Client: A loop methionine, touched by both antibody chains, stands out in this site. The target is a DUF306 domain-containing protein from Bacteroidales: MKQILFFCLAVLGAVSCKSAKENLPLTGVNWVAESLNGKELKMKNSNQQVSITFEKAGKKVAGQAGCNRFFGTYATEEDKLTFSQMGATKMACPNMDIEVTFFKMLDETNRFVIKNDKLSLKNDGNVIAVFKAEKIEKKK

My starting antibody Fv is: VH: QITLKESGPTLVKPTQTLTLTCTVSGFSLTDYNVNWIRQPPGKALEWLGVITGEDSTDYNAAFMSRLTITKDNSKNQVVLTMNNMDPVDTATYYCARLESSPDLYALDYWGQGTLVTVSS VL: DIQMTQSPSSLSASVGDRVTITCKASQDIFNVLAWYQQKPGKAPKLLIYDASSRETGVPDRFSGSGYGTDFTFTISSLQPEDIATYFCQQDVEEPWTFGQGTKLEIK

Co-folded model of the target and the binder:
């Protein structure tokens, strides 16, 4: 429930507005991967994207790991983030390399940072995945 | 209108090979996975296998030694071939489409089914 | 293989009654469970996917809930046209497996 804040400043008969962006919450946002291990993930079929959503209740995490869906639990404390009890659907998929990479990265994740609409997963000080918040979409 | 329809013989003798054809309409076989499922009389549905939009196949291990699924994308046809039929294989056979979009993962459209009786 | 155990196997109820059917998976399937309705002589029809999401065009008297291994399907107020067999299905891993079904009858 965070929103972009705008500051309006009147200076010598002029009105000047500055925007201050707040960081999105971790939960309730659909995070779509932009990069995994430095590899950009653009121009993919929508059915083969990598995405992750953190649920506030029950500490559940779920999303898309390429063509298969994944599920698990997460724990946070300040900037610490860990995943556990991870599983996935097991259907035949044309591109399994992304899925394998993604799960390895989830296993290595121990911290996170959110800056505006971007989520970075980290192993200590090293950023290992970057996600962008998905635009709101009214669908089925 | 999305439809699937199974066709083929309704009576098969033991040891013979069953061939069923699923004809689809309203969607492309290159975009969706098509599954074969059967229901023996009075028993639960059994998943047999799948052919993907990319022509990959996967089979239930219980049937894989005698089961082949193929397709012809230009004819909108998916074909089930099952060797060495036995009376226990008597069932209604269905083909069904898998919707696997991020917000819906299910067998959303089914054919009406065809009863295949295997008797000596 | 993941076993799906459905209860009860048959059920008789009156119009307007609340009907509850349960489905239990032999291992964690998260929320990856569908409910189908099969009327006599007809193809199965998808009602609920992802345990609780109603398919388009399905009346809101049909609902589902659950996560993990225990799942519930509910008809809040039974209608005469709801005579059917209902079954659950996991699609988390192949082979996809189905509950044995619940035959629902109207008194």
């Amino acid at each position: 429930m965070k929103q972009i804040l705008f500051f309006c400043l009147a200076v010598l008969g002029a009105v000047s507005c500055k925007s201050a962006k707040e960081n999105l919450p971790l939960t309730g946002v659909n995070w779509v991967a932009e990069s995994l291990n430095g590899k950009e993930l653009k121009m993919k079929n929508s059915n083969q994207q990598v995405s992750i959503t953190f649920e506030k209740a029950g500490k559940k995490v779920a999303g898309q790991a390429g063509c298969n869906r994944f599920f698990g639990t997460y724990a946070t404390e300040e900037d610490k983030l860990t995943f556990s009890q991870m599983g996935a659907t097991k259907m035949a998929c044309p591109n399994m390399d992304i899925e394998v990479t993604f799960f390895k990265m989830l296993d290595e994740t121990n911290r996170f940072v959110i800056k505006n609409d971007k989520l970075s997963l980290k192993n200590d000080g090293n950023v290992i995945a970057v996600f962008k918040a998905e635009k709101i979409e009214k669908k089925k | 209108q999305i439809t699937l329809k199974e066709s083929g013989p309704t009576l098969v003798k033991p040891t013979q090979t069953l061939t069923l054809t699923c004809t689809v309409s309203g969607f492309s076989l290159t975009d969706y996975n098509v599954n074969w499922i059967r229901q023996p009389p009075g028993k639960a549905l059994e998943w047999l296998g799948v052919i993907t939009g990319e022509d990959s196949t996967d089979y239930n291990a219980a049937f894989m030694s005698r089961l082949t699924i193929t397709k012809d994308n230009s004819k909108n046809q998916v074909v089930l071939t099952m060797n060495n039929m036995d009376p226990v294989d008597t069932a209604t056979y269905y083909c069904a489409r898998l919707e696997s979009s991020p917000d819906l993962y299910a067998l959303d459209y089914w054919g009406q089914g065809t009863l295949v009786t295997v008797s000596s | 293989d993941i076993q799906m155990t459905q209860s009860p196997s048959s059920l008789s109820a009156s119009v307007g009654d609340r009907v509850t059917i349960t489905c239990k998976a032999s291992q964690d399937i998260f929320n990856v469970l569908a409910w189908y309705q099969q009327k006599p002589g007809k193809a199965p029809k998808l009602l609920i996917y992802d345990a609780s999401s109603r398919e388009t065009g399905v009346p809101d008297r049909f609902s589902g809930s659950g996560y993990g291994t225990d799942f519930t399907f509910t008809i809040s107020s039974l209608q005469p046209e709801d005579i059917a067999t209902y079954f659950c299905q996991q699609d988390v891993e192949e082979p996809w497996t189905f509950g044995q079904g619940t035959k629902l009858e109207i008194k």

Consultant: That is target Met91, which meets heavy Tyr105 and light Trp96. Numbering runs sequentially along each chain, without an antibody scheme. Nothing here is measured in a lab: both the structures and the effects are a model's predictions.

Client: The first step combines heavy Y105E with light F30I and V32W. The tyrosine rests on target Arg69 and Met91, the phenylalanine on Phe71 and Gly87, and the valine on Phe71. Does this bind better?

Consultant: No, it is predicted to bind worse, so the start stays. No reliable pose emerges, and the blame cannot be divided.

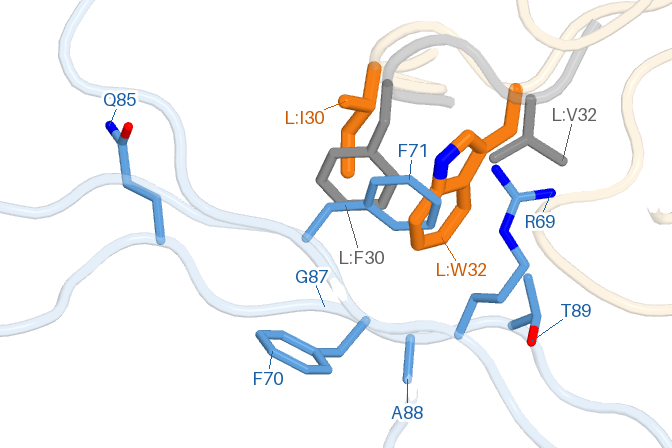
Light V32W and F30I overlaid on the earlier pose near target Phe71 and Gly87, with old side chains gray, new ones orange and target residues blue. In every panel, a dashed line is a polar contact in that particular model; only those that persist from model to model count as bonds in the text.

Client: Light Asp50 forms a salt bridge with target Arg69, and light Asp91 grazes target Thr89. Is light D50W with D91H an upgrade?

Consultant: No, a predicted downgrade, and both are dropped. The placement is uncertain, but tryptophan may be too bulky beside the arginine.

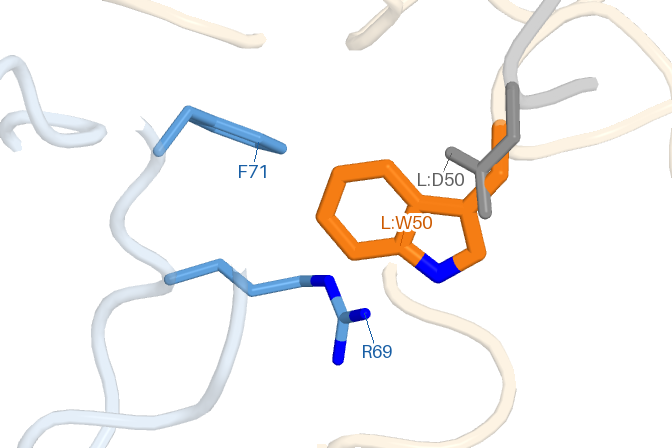
Light D50W beside target Arg69 and Phe71.

Client: Light Glu55 pairs with target Lys140. Is the interaction likely to be reinforced by light E55Y together with F30I?

Consultant: No, the model suggests it is undermined, so the start stands. The new contacts are unresolved; losing either the charge pair or the ring against target Phe71 could be responsible.

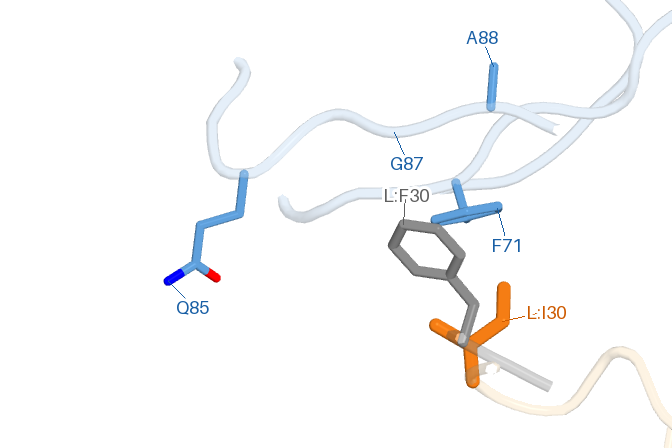
Light F30I near target Phe71 and Gly87.

Client: Heavy Thr52, in CDR-H2, only brushes target Ala92. Would T52L hurt the binder's grip?

Consultant: No, it is predicted to improve it, making this the best design so far. Leucine lies against target Ala92 and Cys93, and light Glu94 now reaches target Met91. A longer nonpolar side chain probably covers this hydrophobic stretch of loop better.

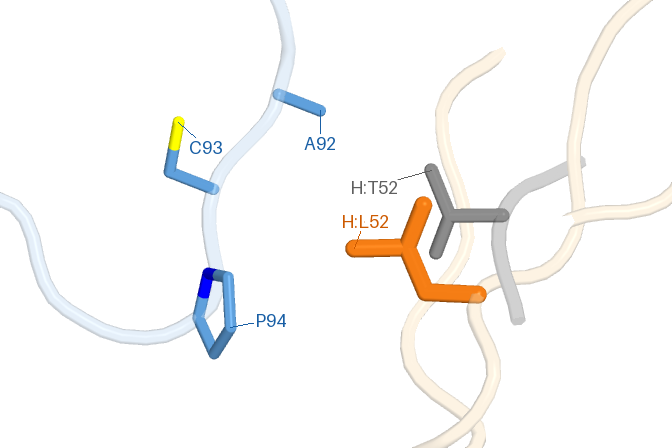
Heavy T52L beside target Ala92, Cys93 and Pro94.

Client: With light Glu94 now against target Met91, how does light E94W affect recognition?

Consultant: Predicted recognition suffers badly, so glutamate stays. The model cannot settle on a pose; perhaps this part of CDR-L3 needs a polar side chain.

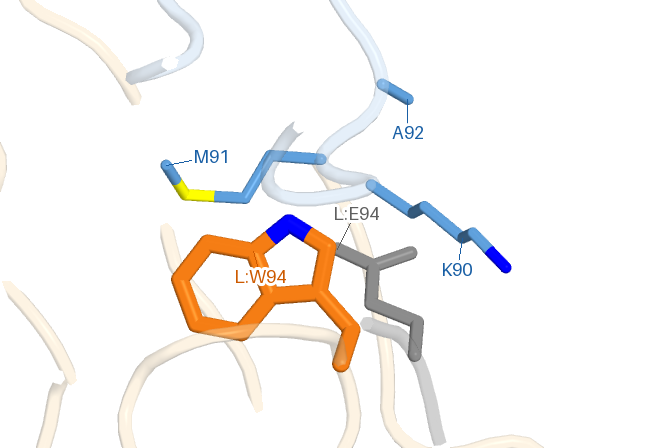
Light E94W near target Lys90, Met91 and Ala92.

Client: Characterise the outcome of light F30V, which removes the CDR-L1 ring from target Phe71 and Gly87.

Consultant: Severely impaired binding in the prediction, so phenylalanine is retained. There is no dependable structure, but valine is probably too short to replace the contact between aromatic rings.

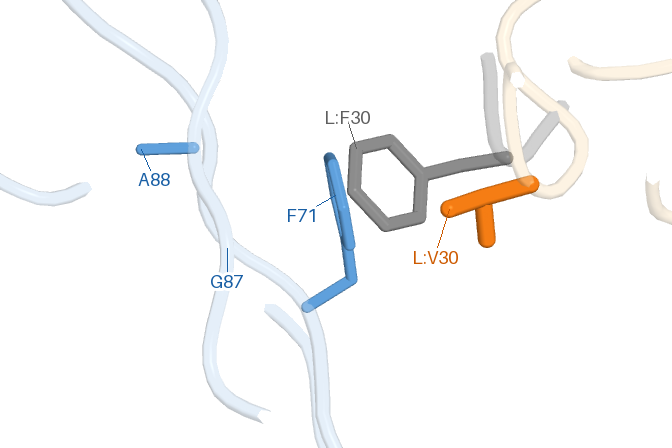
Light F30V near target Phe71, Gly87 and Ala88.

Client: Heavy Pro102 skims target Ser46 and Gln64, while light Val32 sits against target Arg69, Phe71 and Thr89. Does heavy P102R with light V32W bind better?

Consultant: No, computed binding is far worse, and neither is kept. The pose is unclear. Tryptophan may overfill the valine's space, although no variant tests it alone.

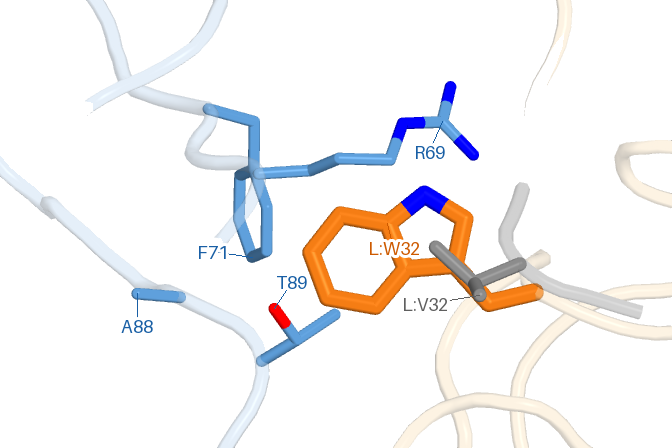
Light V32W among target Arg69, Phe71 and Thr89.

Client: Back at the glutamate touching target Met91, is light E94L an upgrade?

Consultant: No, a steep predicted downgrade, also discarded. No trustworthy contacts explain it, but with two hydrophobic replacements faring poorly, glutamate's charge or polarity seems to matter.

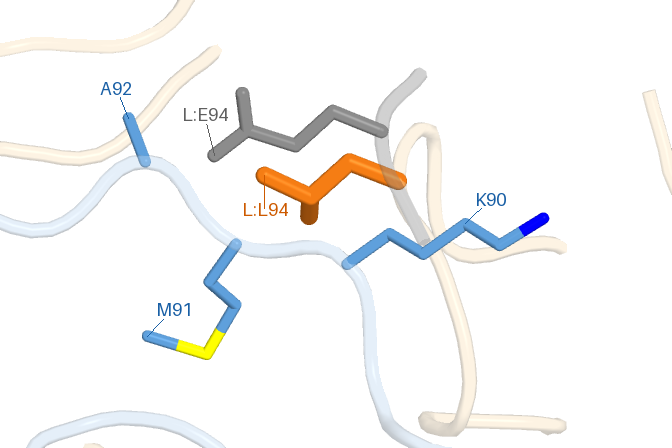
Light E94L near target Lys90, Met91 and Ala92.

Client: Heavy Ser56 and Leu98 have no lasting target contact, and heavy Pro102 has only its glancing ones. Are S56V, L98F and P102K likely to reinforce the interaction?

Consultant: Yes, greatly, by prediction, and all three join the best design so far. Heavy Val56 meets target Pro94, heavy Phe98 meets target Met91, and heavy Lys102 forms a salt bridge with target Glu134. Heavy Tyr105 leaves the methionine and hydrogen bonds to target Gln64, while light Glu94 gains a backbone hydrogen bond with target Lys90. Nonpolar cover and charge pairing plausibly both help, but their shares are unknown.

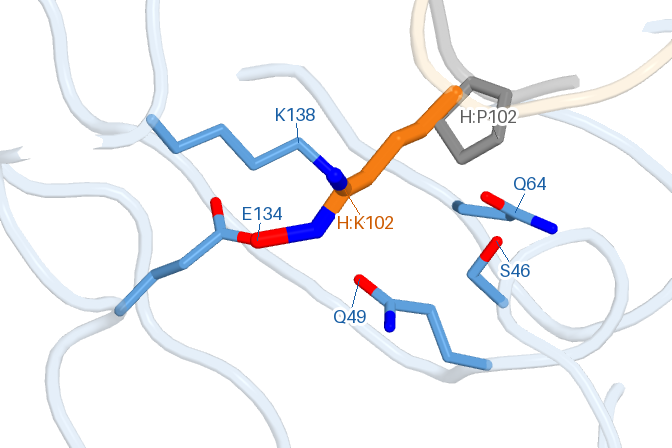
Heavy P102K near target Ser46, Gln64 and Glu134.

Client: Heavy Ser100 just reaches target Asn47. Light Val92 touches target Thr89 and shares a backbone hydrogen bond with Lys90. Would heavy S100N with light V92F hurt the grip?

Consultant: No, the modelled grip improves, and both carry forward. The asparagine hydrogen bonds to target Asn47 and touches Met91. The phenylalanine keeps the backbone bond and spreads across target Phe71, Ala88 and Thr89, while light Tyr67 regains contact with target Lys60. Either replacement may help by filling unused space.

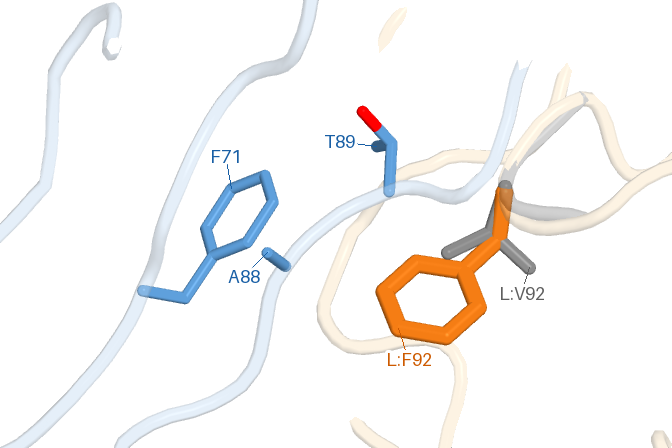
Light V92F beside target Phe71, Ala88 and Thr89.

Client: Help me understand recognition after heavy V56Y with light F30G and D50P. The old residues contact target Pro94, Phe71 with Gly87, and Arg69, respectively.

Consultant: Recognition is predicted to suffer greatly, so none is adopted. No clear pose results. Losing the light Phe30 ring could suffice, given F30V, though glycine and proline may also distort their loops.

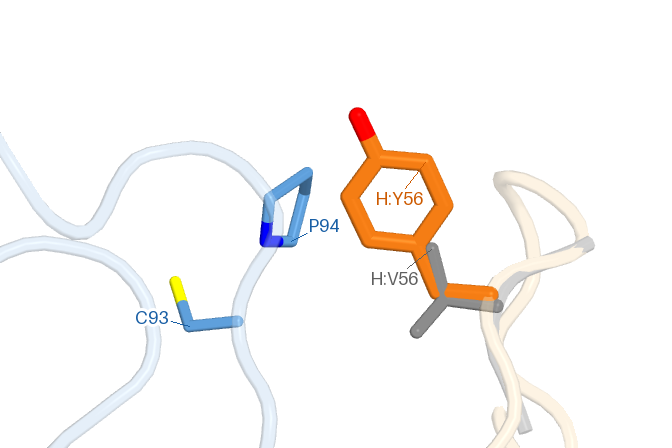
Heavy V56Y beside target Cys93 and Pro94.

Client: Characterise heavy S101Q and Y105W with light F92K. The serine grazes target Ser46 and Asn47, the tyrosine engages Gln64 and Arg69, and the phenylalanine covers Phe71, Ala88 and Thr89.

Consultant: Essentially unchanged predicted binding, so the best design so far stands. Glutamine hardly reaches target Ser46, while tryptophan lies against Gln64, Cys67 and Arg69. Lysine keeps only the backbone bond, and light Glu93 loses its salt bridge to target Lys90. The tryptophan's broader contact may offset those losses.

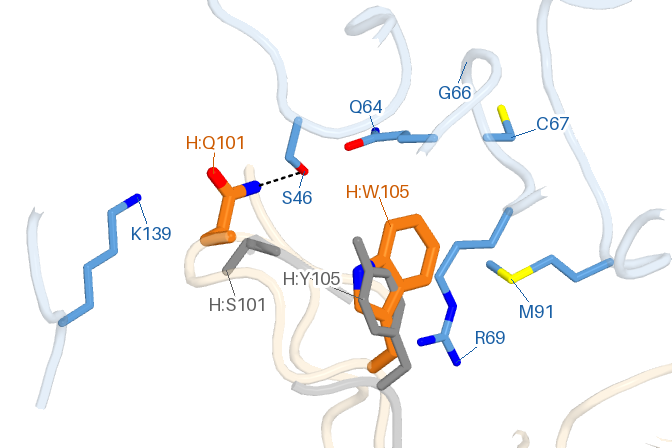
Heavy Y105W and S101Q near target Ser46, Gln64, Cys67 and Arg69.

Client: Light Asn31 brushes target Phe71, and light Asp50 still pairs with target Arg69. Does N31E with D50S make it bind better?

Consultant: No, computed binding stays about the same, and neither is kept. The glutamate leans on target Phe71, but the salt bridge goes, as does light Trp96's contact with target Met91. Heavy Asn100 and Ser101 gain hydrogen bonds to target Arg69, and the asparagine another to Cys67, which may compensate.

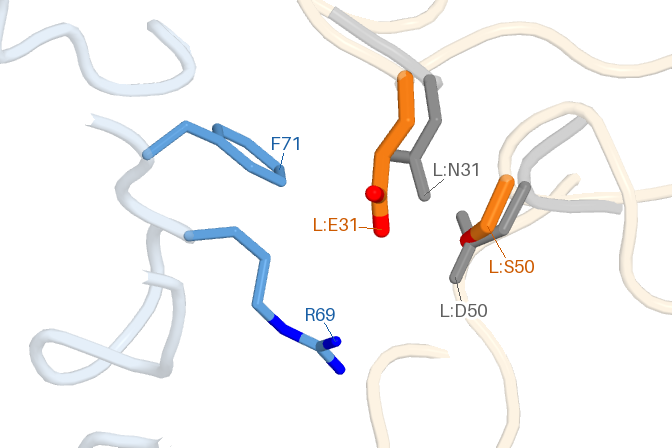
Light N31E and D50S near target Arg69 and Phe71.

Client: Heavy Leu52 lies against target Ala92 and Cys93. Is reverting it, L52T, an upgrade?

Consultant: No, more of a predicted sidegrade, so leucine stays. Threonine touches only target Ala92, which heavy Asp58 no longer contacts. Heavy Asn100 and Ser101 add hydrogen bonds to the target, so leucine may matter less with the altered CDR-H3.

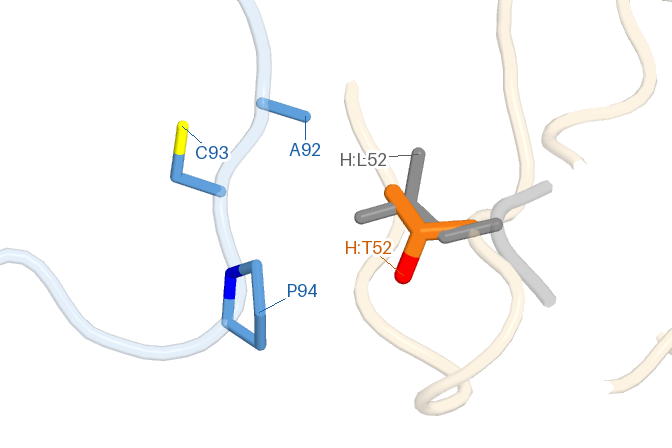
Heavy L52T beside target Ala92, Cys93 and Pro94.

Client: Heavy Asp108, in CDR-H3, makes no consistent target contact. Is D108A likely to reinforce the interaction?

Consultant: No, it is expected to undermine it, so aspartate remains. Alanine makes no contact either, but heavy Phe98 comes away from target Met91. The aspartate may support the shape of its own loop.

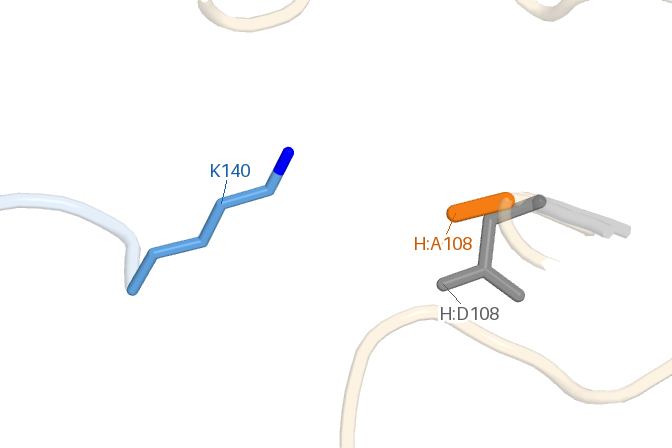
Heavy D108A with target Lys140.

Client: Light Phe92 spans target Phe71, Ala88 and Thr89. Would F92L hurt the grip?

Consultant: Yes, predicted binding weakens sharply, and the replacement is dropped. Leucine keeps target Thr89 and the backbone bond but misses Phe71 and Ala88. Light Trp96 also leaves target Met91, and new contacts from heavy Asn100 and Tyr105 do not make up the difference. The ring's reach probably matters, although lysine is tolerated here alongside heavy S101Q and Y105W.

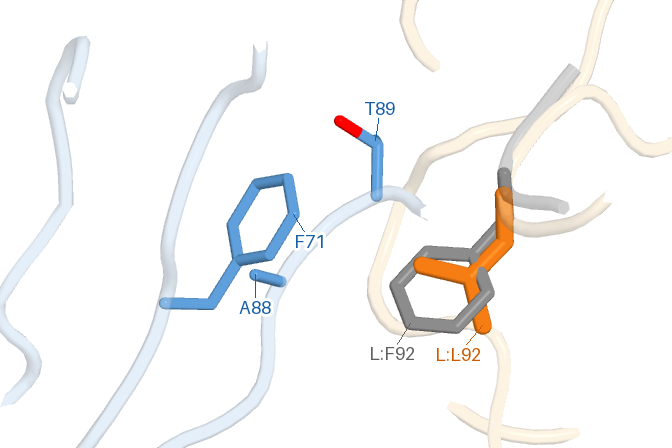
Light F92L beside target Phe71, Ala88 and Thr89.

Client: Which design ranks best overall?

Consultant: The one with heavy T52L, S56V, L98F, S100N and P102K plus light V92F, predicted to bind far better than the start, with a confidently modelled interface: VH: QITLKESGPTLVKPTQTLTLTCTVSGFSLTDYNVNWIRQPPGKALEWLGVILGEDVTDYNAAFMSRLTITKDNSKNQVVLTMNNMDPVDTATYYCARFENSKDLYALDYWGQGTLVTVSS VL: DIQMTQSPSSLSASVGDRVTITCKASQDIFNVLAWYQQKPGKAPKLLIYDASSRETGVPDRFSGSGYGTDFTFTISSLQPEDIATYFCQQDFEEPWTFGQGTKLEIK

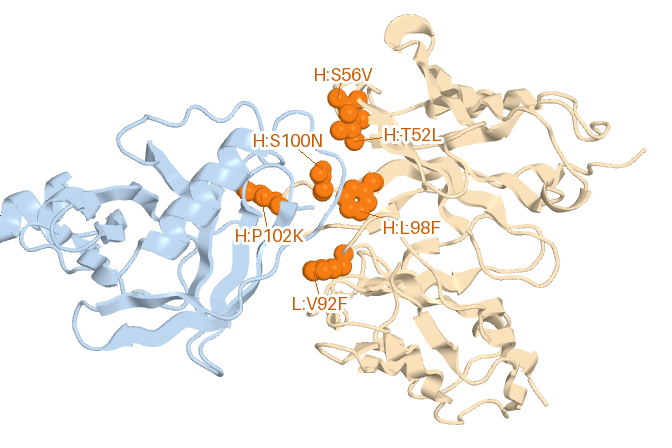
The whole complex, with the target pale blue, the binder pale orange and side chains that differ from the start as orange spheres.

Client: What does this target want from a binder?

Consultant: The predictions favor aromatic rings at light 30 and 92 against target Phe71, and glutamate at light 94 along target Lys90 to Ala92. Single replacements support each of those, as well as an indirect role for heavy Asp108.

They also favor nonpolar cover from target Met91 to Pro94, supplied by heavy Phe98, Val56 and, less critically, Leu52, plus polar partners: heavy Asn100 for target Asn47 and heavy Lys102 for target Glu134. Except for the leucine, that evidence comes from combined replacements. Heavy 105 appears to suit either tyrosine or tryptophan, and light Asp50's salt bridge looks dispensable in at least one setting.

The predictions argue against smaller aliphatic residues at light 30 and 92, hydrophobic ones at light 94 and, less certainly, tryptophan at light 32 or 50.